# Designing a minibinder for an AsnC family regulator

The target is an AsnC family transcriptional regulator from Actinomycetes.

Target sequence: MPNNVHELDDVDRTLVRLLRSDGRMPNNELAGRAGIAPSTCLTRLRRLRDAGVIRGIHADIDPAALGRPIQAMIAVQVTSTARGAVDEFVQDVRRLPGVLNVYFVSGRDDFLVHVAVSDTNELRALVAEDLGSAKVARTETKLIFEHFAR

Starting binder sequence: SLEISARVGNRSLTMVIDGAWVFIITSVNGYVVMRGERIPDPEEQREAVRAFRRALRAFLRSPSR

In silico complex, binder last:
């Protein structure tokens, strides 16, 4: 039987830690801090991306600076018939303006949808008009006053 | 669209009907929760309004704490 345990070594963990804090760190600096050659660093990073350890590198942008100061978490219950079409719901919601993240969750709700909007009227419209297809039965929306990141 | 609302001290209770959607919005000291349910049938929406008016009567009798 194959051994399916894949372990990150100390170099891999160092690279992940450095990129987590600065996703734009130049390859030469990454290599230097990890104690490896720049060509080895490139190969390691490619392997980490190909294995799905690094899923992407993105800017962390304040939605308020883009005119969306109101953030909320929307818990969504889909209809029983729509639970067979989870992928379609996720595709539709991810494309909506103001949607930052979608989470498929356990418990009485099916999804949590993290959004940023310009005002509370837009928040209500997002639920009623954009999320509110026949696939969605109920929602519960809580305002996010502050996010404390690690 | 229809909106029915009441406030007692720092608490509020609101219903909004927007198309097929019925929202119940509660606030206590600025902690806002909006609960929505898709109810496209107008008769069921009217039943929801009647139920809300009963809840509103109870809300108005509750002491502010």
């Amino acid at each position: 039987m194959p051994n399916n345990v894949h372990e990150l070594d100390d170099v891999d963990r160092t690279l992940v830690r450095l990129l987590r804090s600065d996703g734009r760190m130049p390859n030469n600096e990454l290599a230097g801090r990890a104690g490896i050659a720049p060509s080895t660093c490139l190969t390691r990073l490619r392997r980490l991306r190909d294995a799905g350890v690094i899923r992407g590198i993105h800017a962390d942008i304040d939605p308020a600076a883009l005119g969306r100061p109101i953030q909320a978490m929307i818990a969504v219950q889909v209809t029983s018939t729509a639970r067979g079409a989870v992928d379609e719901f996720v595709q539709d919601v991810r494309r909506l303006p103001g949607v930052l993240n979608v989470y498929f969750v356990s418990g009485r709700d099916d999804f949590l949808v993290h959004v940023a909007v310009s005002d509370t009227n837009e928040l209500r419209a997002l639920v009623a008009e954009d999320l509110g297809s026949a696939k969605v039965a109920r929602t519960e929306t809580k305002l996010i006053f502050e996010h404390f990141a690690r | 669209s229809l909106e029915i609302s009441a406030r007692v001290g720092n608490r509020s209770l609101t219903m909004v009907i927007d198309g097929a959607w019925v929202f119940i919005i509660t606030s206590v000291n600025g902690y806002v929760v909006m609960r929505g349910e898709r109810i496209p049938d107008p008769e069921e929406q009217r039943e929801a309004v009647r139920a809300f008016r009963r809840a509103l009567r109870a809300f108005l009798r509750s002491p502010s704490r």

Every structure here is computed, and every verdict on binding is drawn from those predictions rather than from measurement.

## The middle of the interface

We begin with two binder mutations together, M to Q at position 34 and E to Q at position 37, which are expected to reduce affinity. Both sit on the binder's fourth strand, which pairs with a target strand. Q34 keeps its backbone hydrogen bonding to target T141 but loses methionine's snug fit against that residue. Q37 still touches target R138 but, being neutral, forms no salt bridge. Either loss could matter, and the starting design remains the incumbent, our best so far.

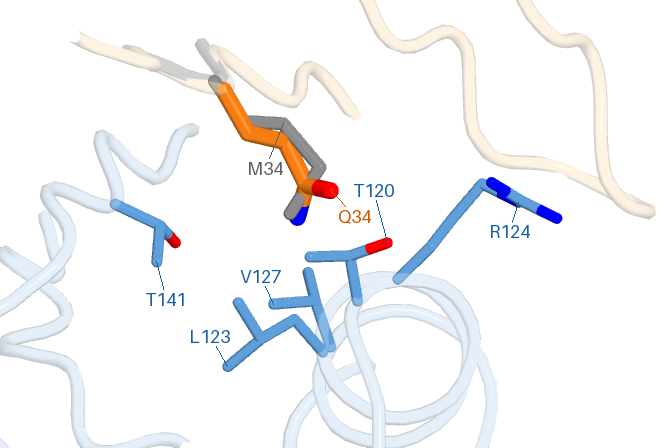
M to Q at position 34 near target R124 and T141, with the old side chain gray, the new one orange and target residues blue. In every panel, a dashed line is a polar contact in that particular model; the text goes by what most predictions agree on, which may be fewer bonds.

Next door, V to R at position 33 is also expected to reduce affinity. The binder's valine rests against target E140, and arginine replaces that contact with a salt bridge. Why doesn't that help? Perhaps the charge pair cannot repay the loss of valine, whose branched side chain suits a strand.

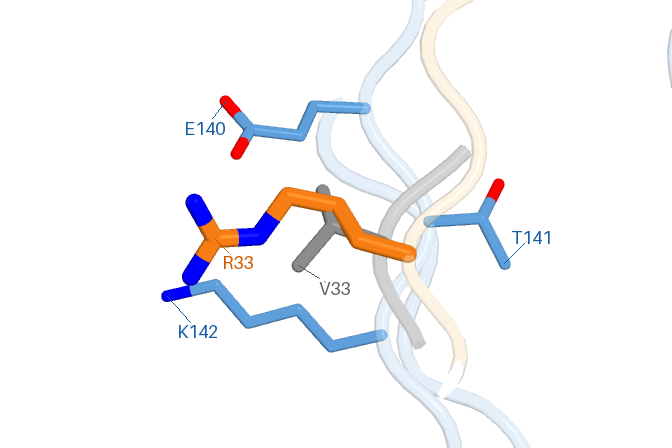
V to R at position 33, with target E140, T141 and K142.

On the binder's third strand, F to W at position 23 is expected to reduce affinity sharply. The phenylalanine lies against R124, V127 and A128 of the target's helix. With tryptophan, the prediction finds no reliable placement for the binder, which suggests that the larger ring does not fit.

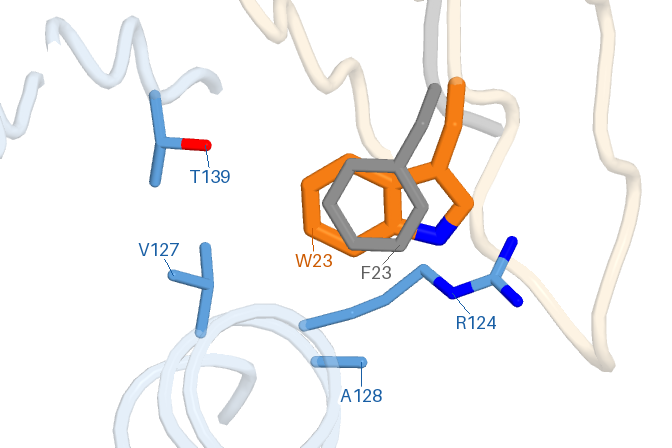
F to W at position 23, with target R124, V127 and A128.

## Beside target residues E140 to F145

Now take V to P at position 32, which is expected to enhance affinity. Proline touches target L143 just as valine does, and the neighboring binder residue V33 gains a contact with target K142. Proline's ring restricts the backbone, so it may hold this stretch in a shape that suits the target. This variant becomes the incumbent.

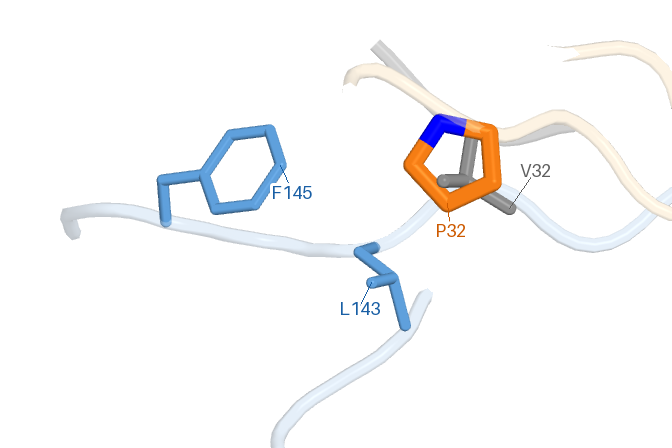
V to P at position 32, with target L143 and F145.

With Y to R at position 31, expected affinity is essentially unchanged. Both side chains lie against target F145, plausibly because arginine's flat tip and long stem can cover a ring much as tyrosine does. The incumbent keeps its tyrosine.

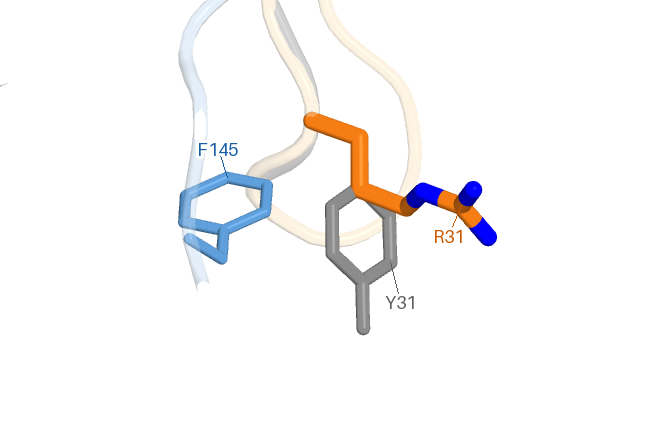
Y to R at position 31, with target F145.

Back at position 33, V to E is expected to reduce affinity. The glutamate preserves the contact with target K142 but brings a negative charge close to target E140. Repulsion may contribute, yet arginine also fares poorly here, so losing the compact, nonpolar valine is the likelier common cause.

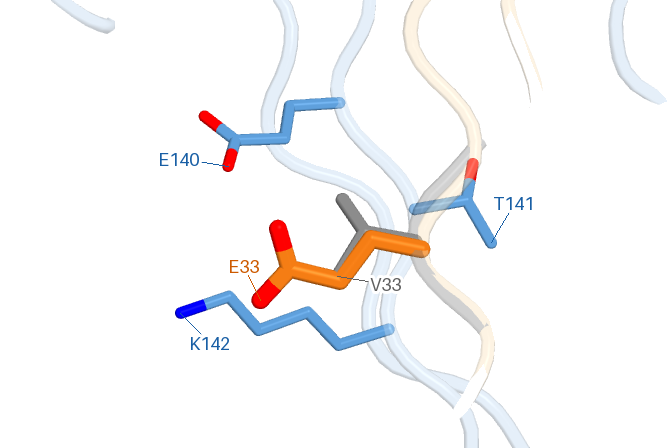
V to E at position 33, with target E140, T141 and K142.

## Between the target's helix and strand

A large drop in affinity is expected from M to G at position 34. The binder's methionine spans R124 on the target's helix and T141 on its strand, and with glycine the complex can no longer be modelled with confidence. Removing the side chain probably leaves a gap and loosens the binder's strand.

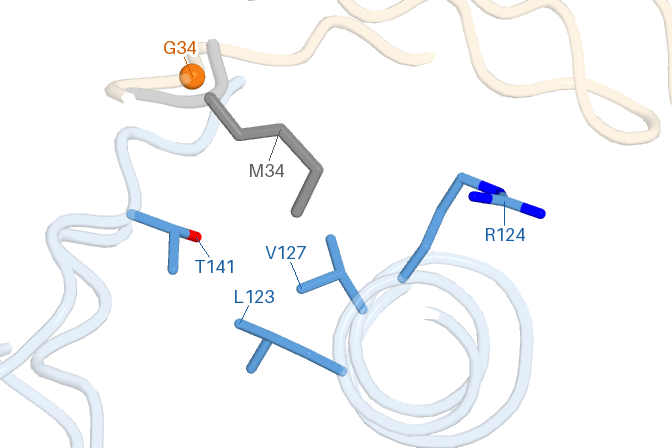
M to G at position 34, laid onto the incumbent's pose, with target L123, R124, V127 and T141.

The next variant combines P to W at position 32 with R to L at position 38, and is expected to reduce affinity. Tryptophan reaches beyond target L143 to T120, L123 and T141. Leucine keeps the backbone pairing with target A137 and leans on that residue instead of A134. Meanwhile, binder W21 loses its hydrogen bond to the backbone of target G132. We cannot separate the two mutations, but touching more of the target evidently does not guarantee a better prediction.

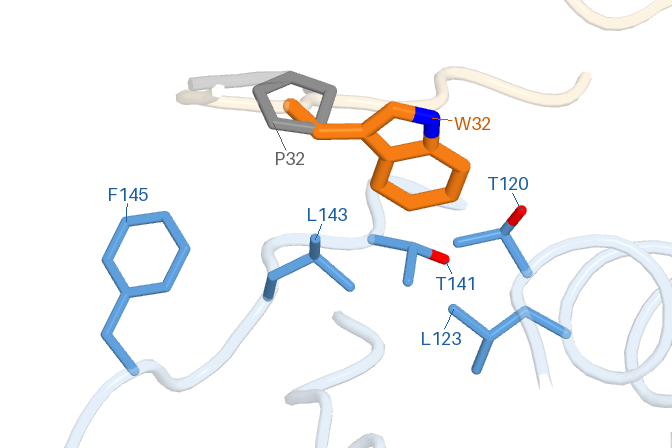
P to W at position 32, with target T120, L123, T141 and L143.

W to L at position 21 is expected to reduce affinity severely. From the binder's third strand, this tryptophan covers target V127, A128, G132, V136 and T139, and hydrogen bonds to the G132 backbone. The leucine variant has no dependable bound arrangement. Leucine is hydrophobic too, but it is probably too small for this broad patch, and its side chain cannot donate a hydrogen bond.

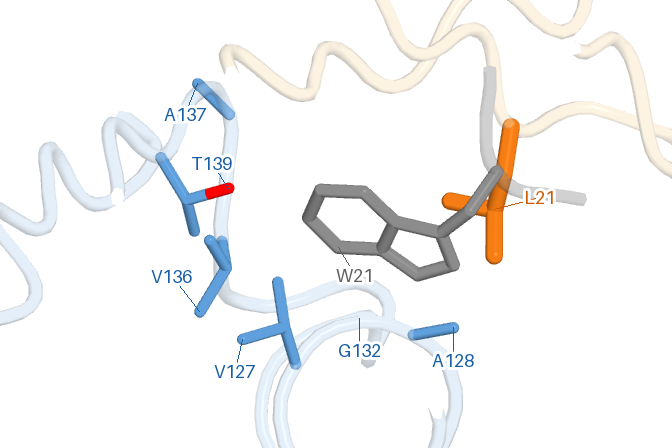
W to L at position 21, with target V127, A128, G132, V136 and T139.

Pairing V to D at position 33 with G to E at position 36 is expected to reduce affinity greatly. Aspartate gives up valine's contacts with target E140 and K142 and only grazes L143. Glutamate reaches target V127 and makes hydrogen bonds to T139 and T141, but the backbone pairing between glycine and T139 is gone. Binder W21, R35 and E37 also lose contacts along the target's strand. The new side chains seem to disturb the pairing, though the blame cannot be divided.

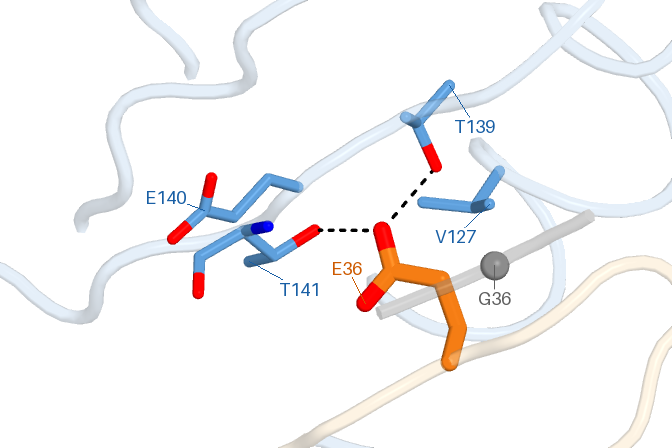
G to E at position 36, with target V127, T139 and T141.

## Around target R138 and beyond the contact surface

E to D at position 37 leaves expected affinity about where it is. The shorter acid still touches target R138 and keeps the salt bridge, so either length appears to serve. The incumbent stays.

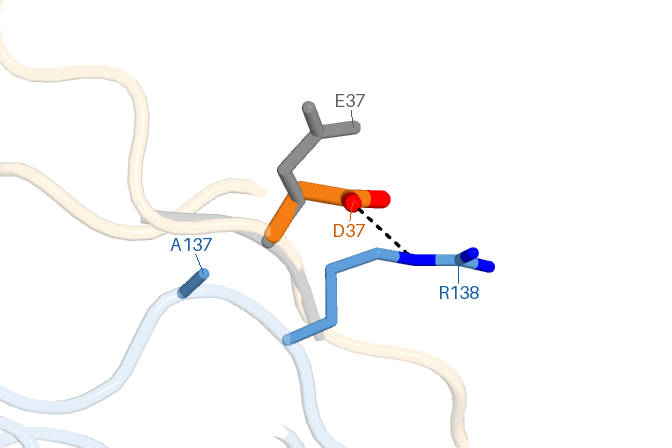
E to D at position 37, with target A137 and R138.

Nor is L to R at position 60 expected to shift affinity appreciably. This position lies in the binder's helix, where neither side chain makes lasting contact with the target. Binder D18 loses its contact with target A128, at no evident cost, and the mutation is not kept.

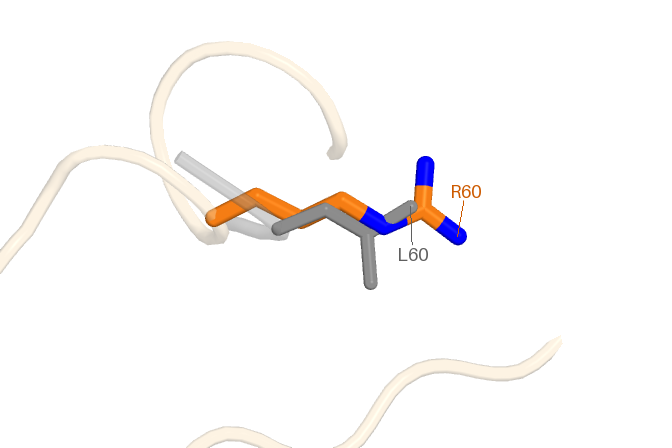
L to R at position 60, with no target residue close enough to be drawn.

When E to Q at position 37 comes with R to V at position 38, the variant is expected to reduce affinity substantially. The salt bridge to target R138 disappears, and valine keeps the backbone pairing with A137 but no longer reaches A134. Binder D18 also parts from target A128, and binder W21 loses its hydrogen bond to G132. The paired losses may loosen this end of the strand, but neither mutation is tested alone.

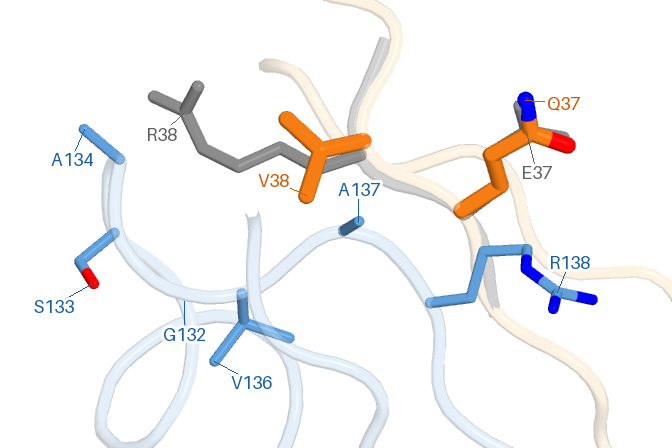
R to V at position 38 and E to Q at position 37, with target G132, A134, A137 and R138.

## Along the binder's third and fourth strands

Together, I to T at position 25 and Y to R at position 31 are expected to enhance affinity. Position 25, on the third strand, has no persistent target contact before or after. R31 lies against target F145 as tyrosine does, while binder R35 slips away from target E140. Because the arginine alone makes little difference, the gain presumably comes from threonine or from the combination, though the contacts do not explain it. Both mutations enter the new incumbent.

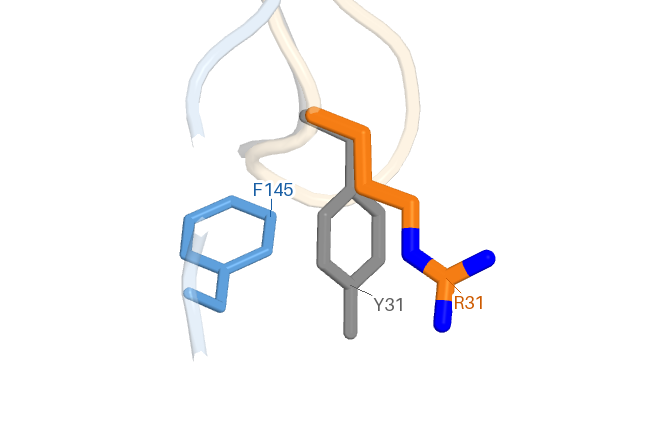
Y to R at position 31, with target F145.

Reduced affinity is expected from F to M at position 23 combined with R to M at position 35. M23 retains target R124 and A128 but misses V127, while M35 settles against target E140, which arginine only brushes. Nearby, binder W21 loses V127, and binder M34 trades R124 for V127. The phenyl ring may organize this cluster, although position 35 could share responsibility.

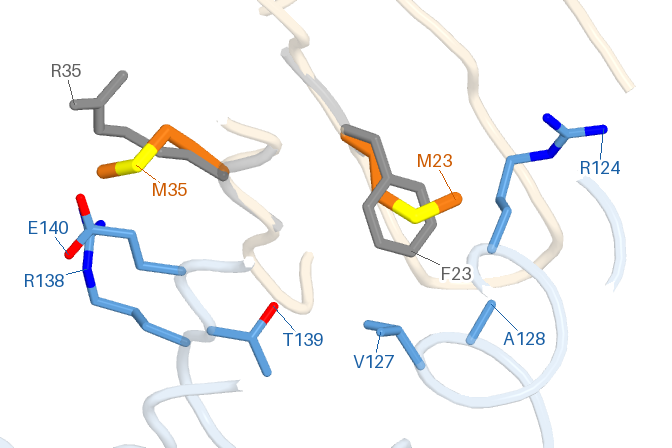
F to M at position 23 and R to M at position 35, with target R124, V127, A128 and E140.

G to T at position 36 with R to F at position 38 is expected to reduce affinity steeply. In the incumbent, these positions hydrogen bond through their backbones to target T139 and A137. The variant yields no trustworthy complex to inspect. A branched side chain may crowd the space that glycine leaves free, but the phenylalanine could also be at fault.

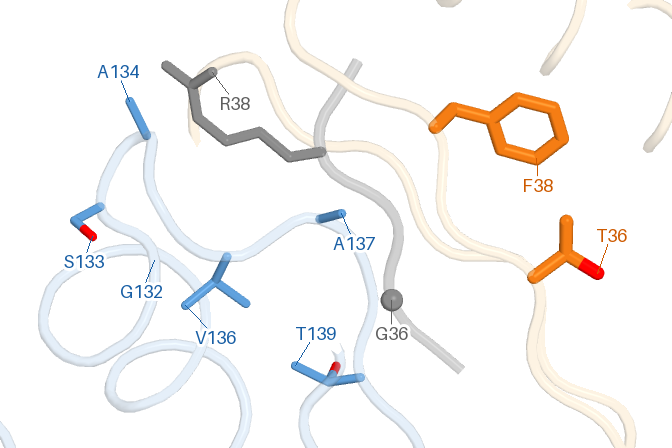
R to F at position 38 and G to T at position 36, laid onto the incumbent's pose, with target A134, A137 and T139.

At position 32, P to I is expected to reduce affinity by a wide margin. Isoleucine still touches target L143, and binder R35 regains target E140. However, binder R31 loses target F145, and binder D18 loses a salt bridge that the incumbent makes with target R124. Such scattered changes fit the idea that proline contributes through backbone shape.

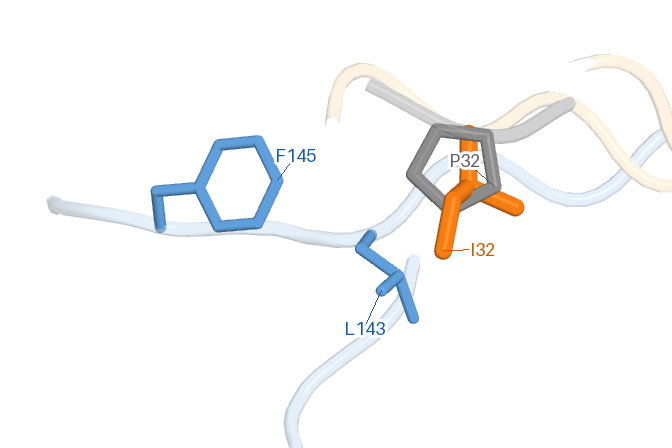
P to I at position 32, with target L143 and F145.

P to V at position 32, alongside R to K at position 35, is likewise expected to reduce affinity heavily. Valine keeps target L143 and lysine meets target E140, while binder D18 loses target A128. Lysine's share is unknown, but the result agrees with the earlier direct comparison of valine and proline.

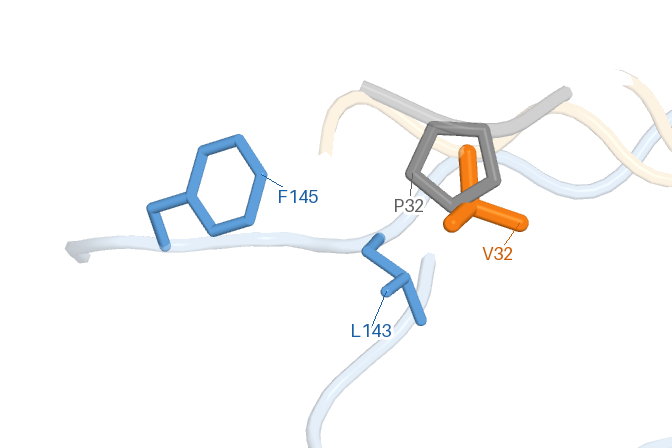
P to V at position 32, with target L143 and F145.

For G to Y at position 36 with R to Y at position 38, we again expect a major reduction in affinity. The incumbent's backbone links to target T139 and A137 give way to a prediction too uncertain to read. Crowding at position 36 would fit the glutamate and threonine variants too, although each carries a second mutation.

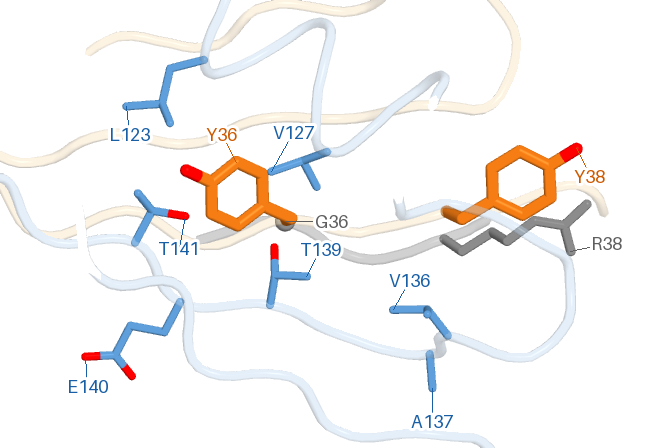
R to Y at position 38 and G to Y at position 36, laid onto the incumbent's pose, with target V127, A137 and T139.

## What this target wants from a binder

The best design overall carries I to T at position 25, Y to R at position 31 and V to P at position 32. Its modelled interface is confident, and it is expected to enhance affinity greatly over the start.

Final binder sequence: SLEISARVGNRSLTMVIDGAWVFITTSVNGRPVMRGERIPDPEEQREAVRAFRRALRAFLRSPSR

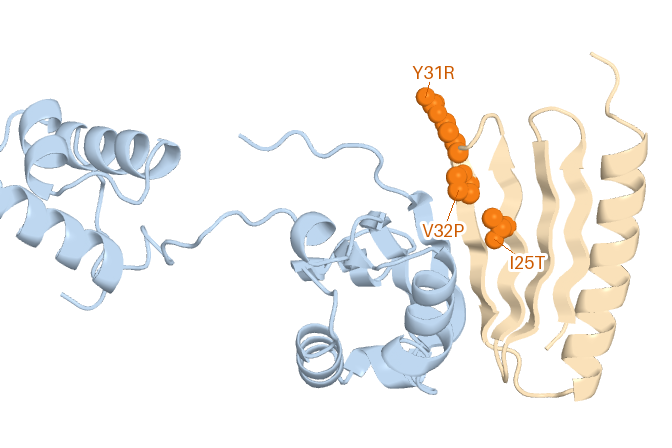
The final complex, with the target pale blue, the binder pale orange and side chains that differ from the start as orange spheres.

The predictions favor a binder strand whose positions 34, 36 and 38 pair with the backbone of target T141, T139 and A137. Around that pairing, they favor hydrophobic side chains of the right size: binder W21 across the target's helix, loop and strand, F23 against the helix, and M34 between helix and strand.

Elsewhere on the binder, they favor proline at 32 beside target L143, valine at 33, and either acid at 37 facing target R138. Position 31 accepts tyrosine or arginine against target F145, and the best design pairs that arginine with threonine at 25. Glycine at 36 and arginine at 38 look worth keeping, though their replacements are tested only alongside other mutations.

The predictions disfavor shrinking W21 or M34, enlarging F23, placing a charge at 33 and replacing P32. They also caution against pursuing an extra salt bridge or a wider contact at the expense of the existing fit.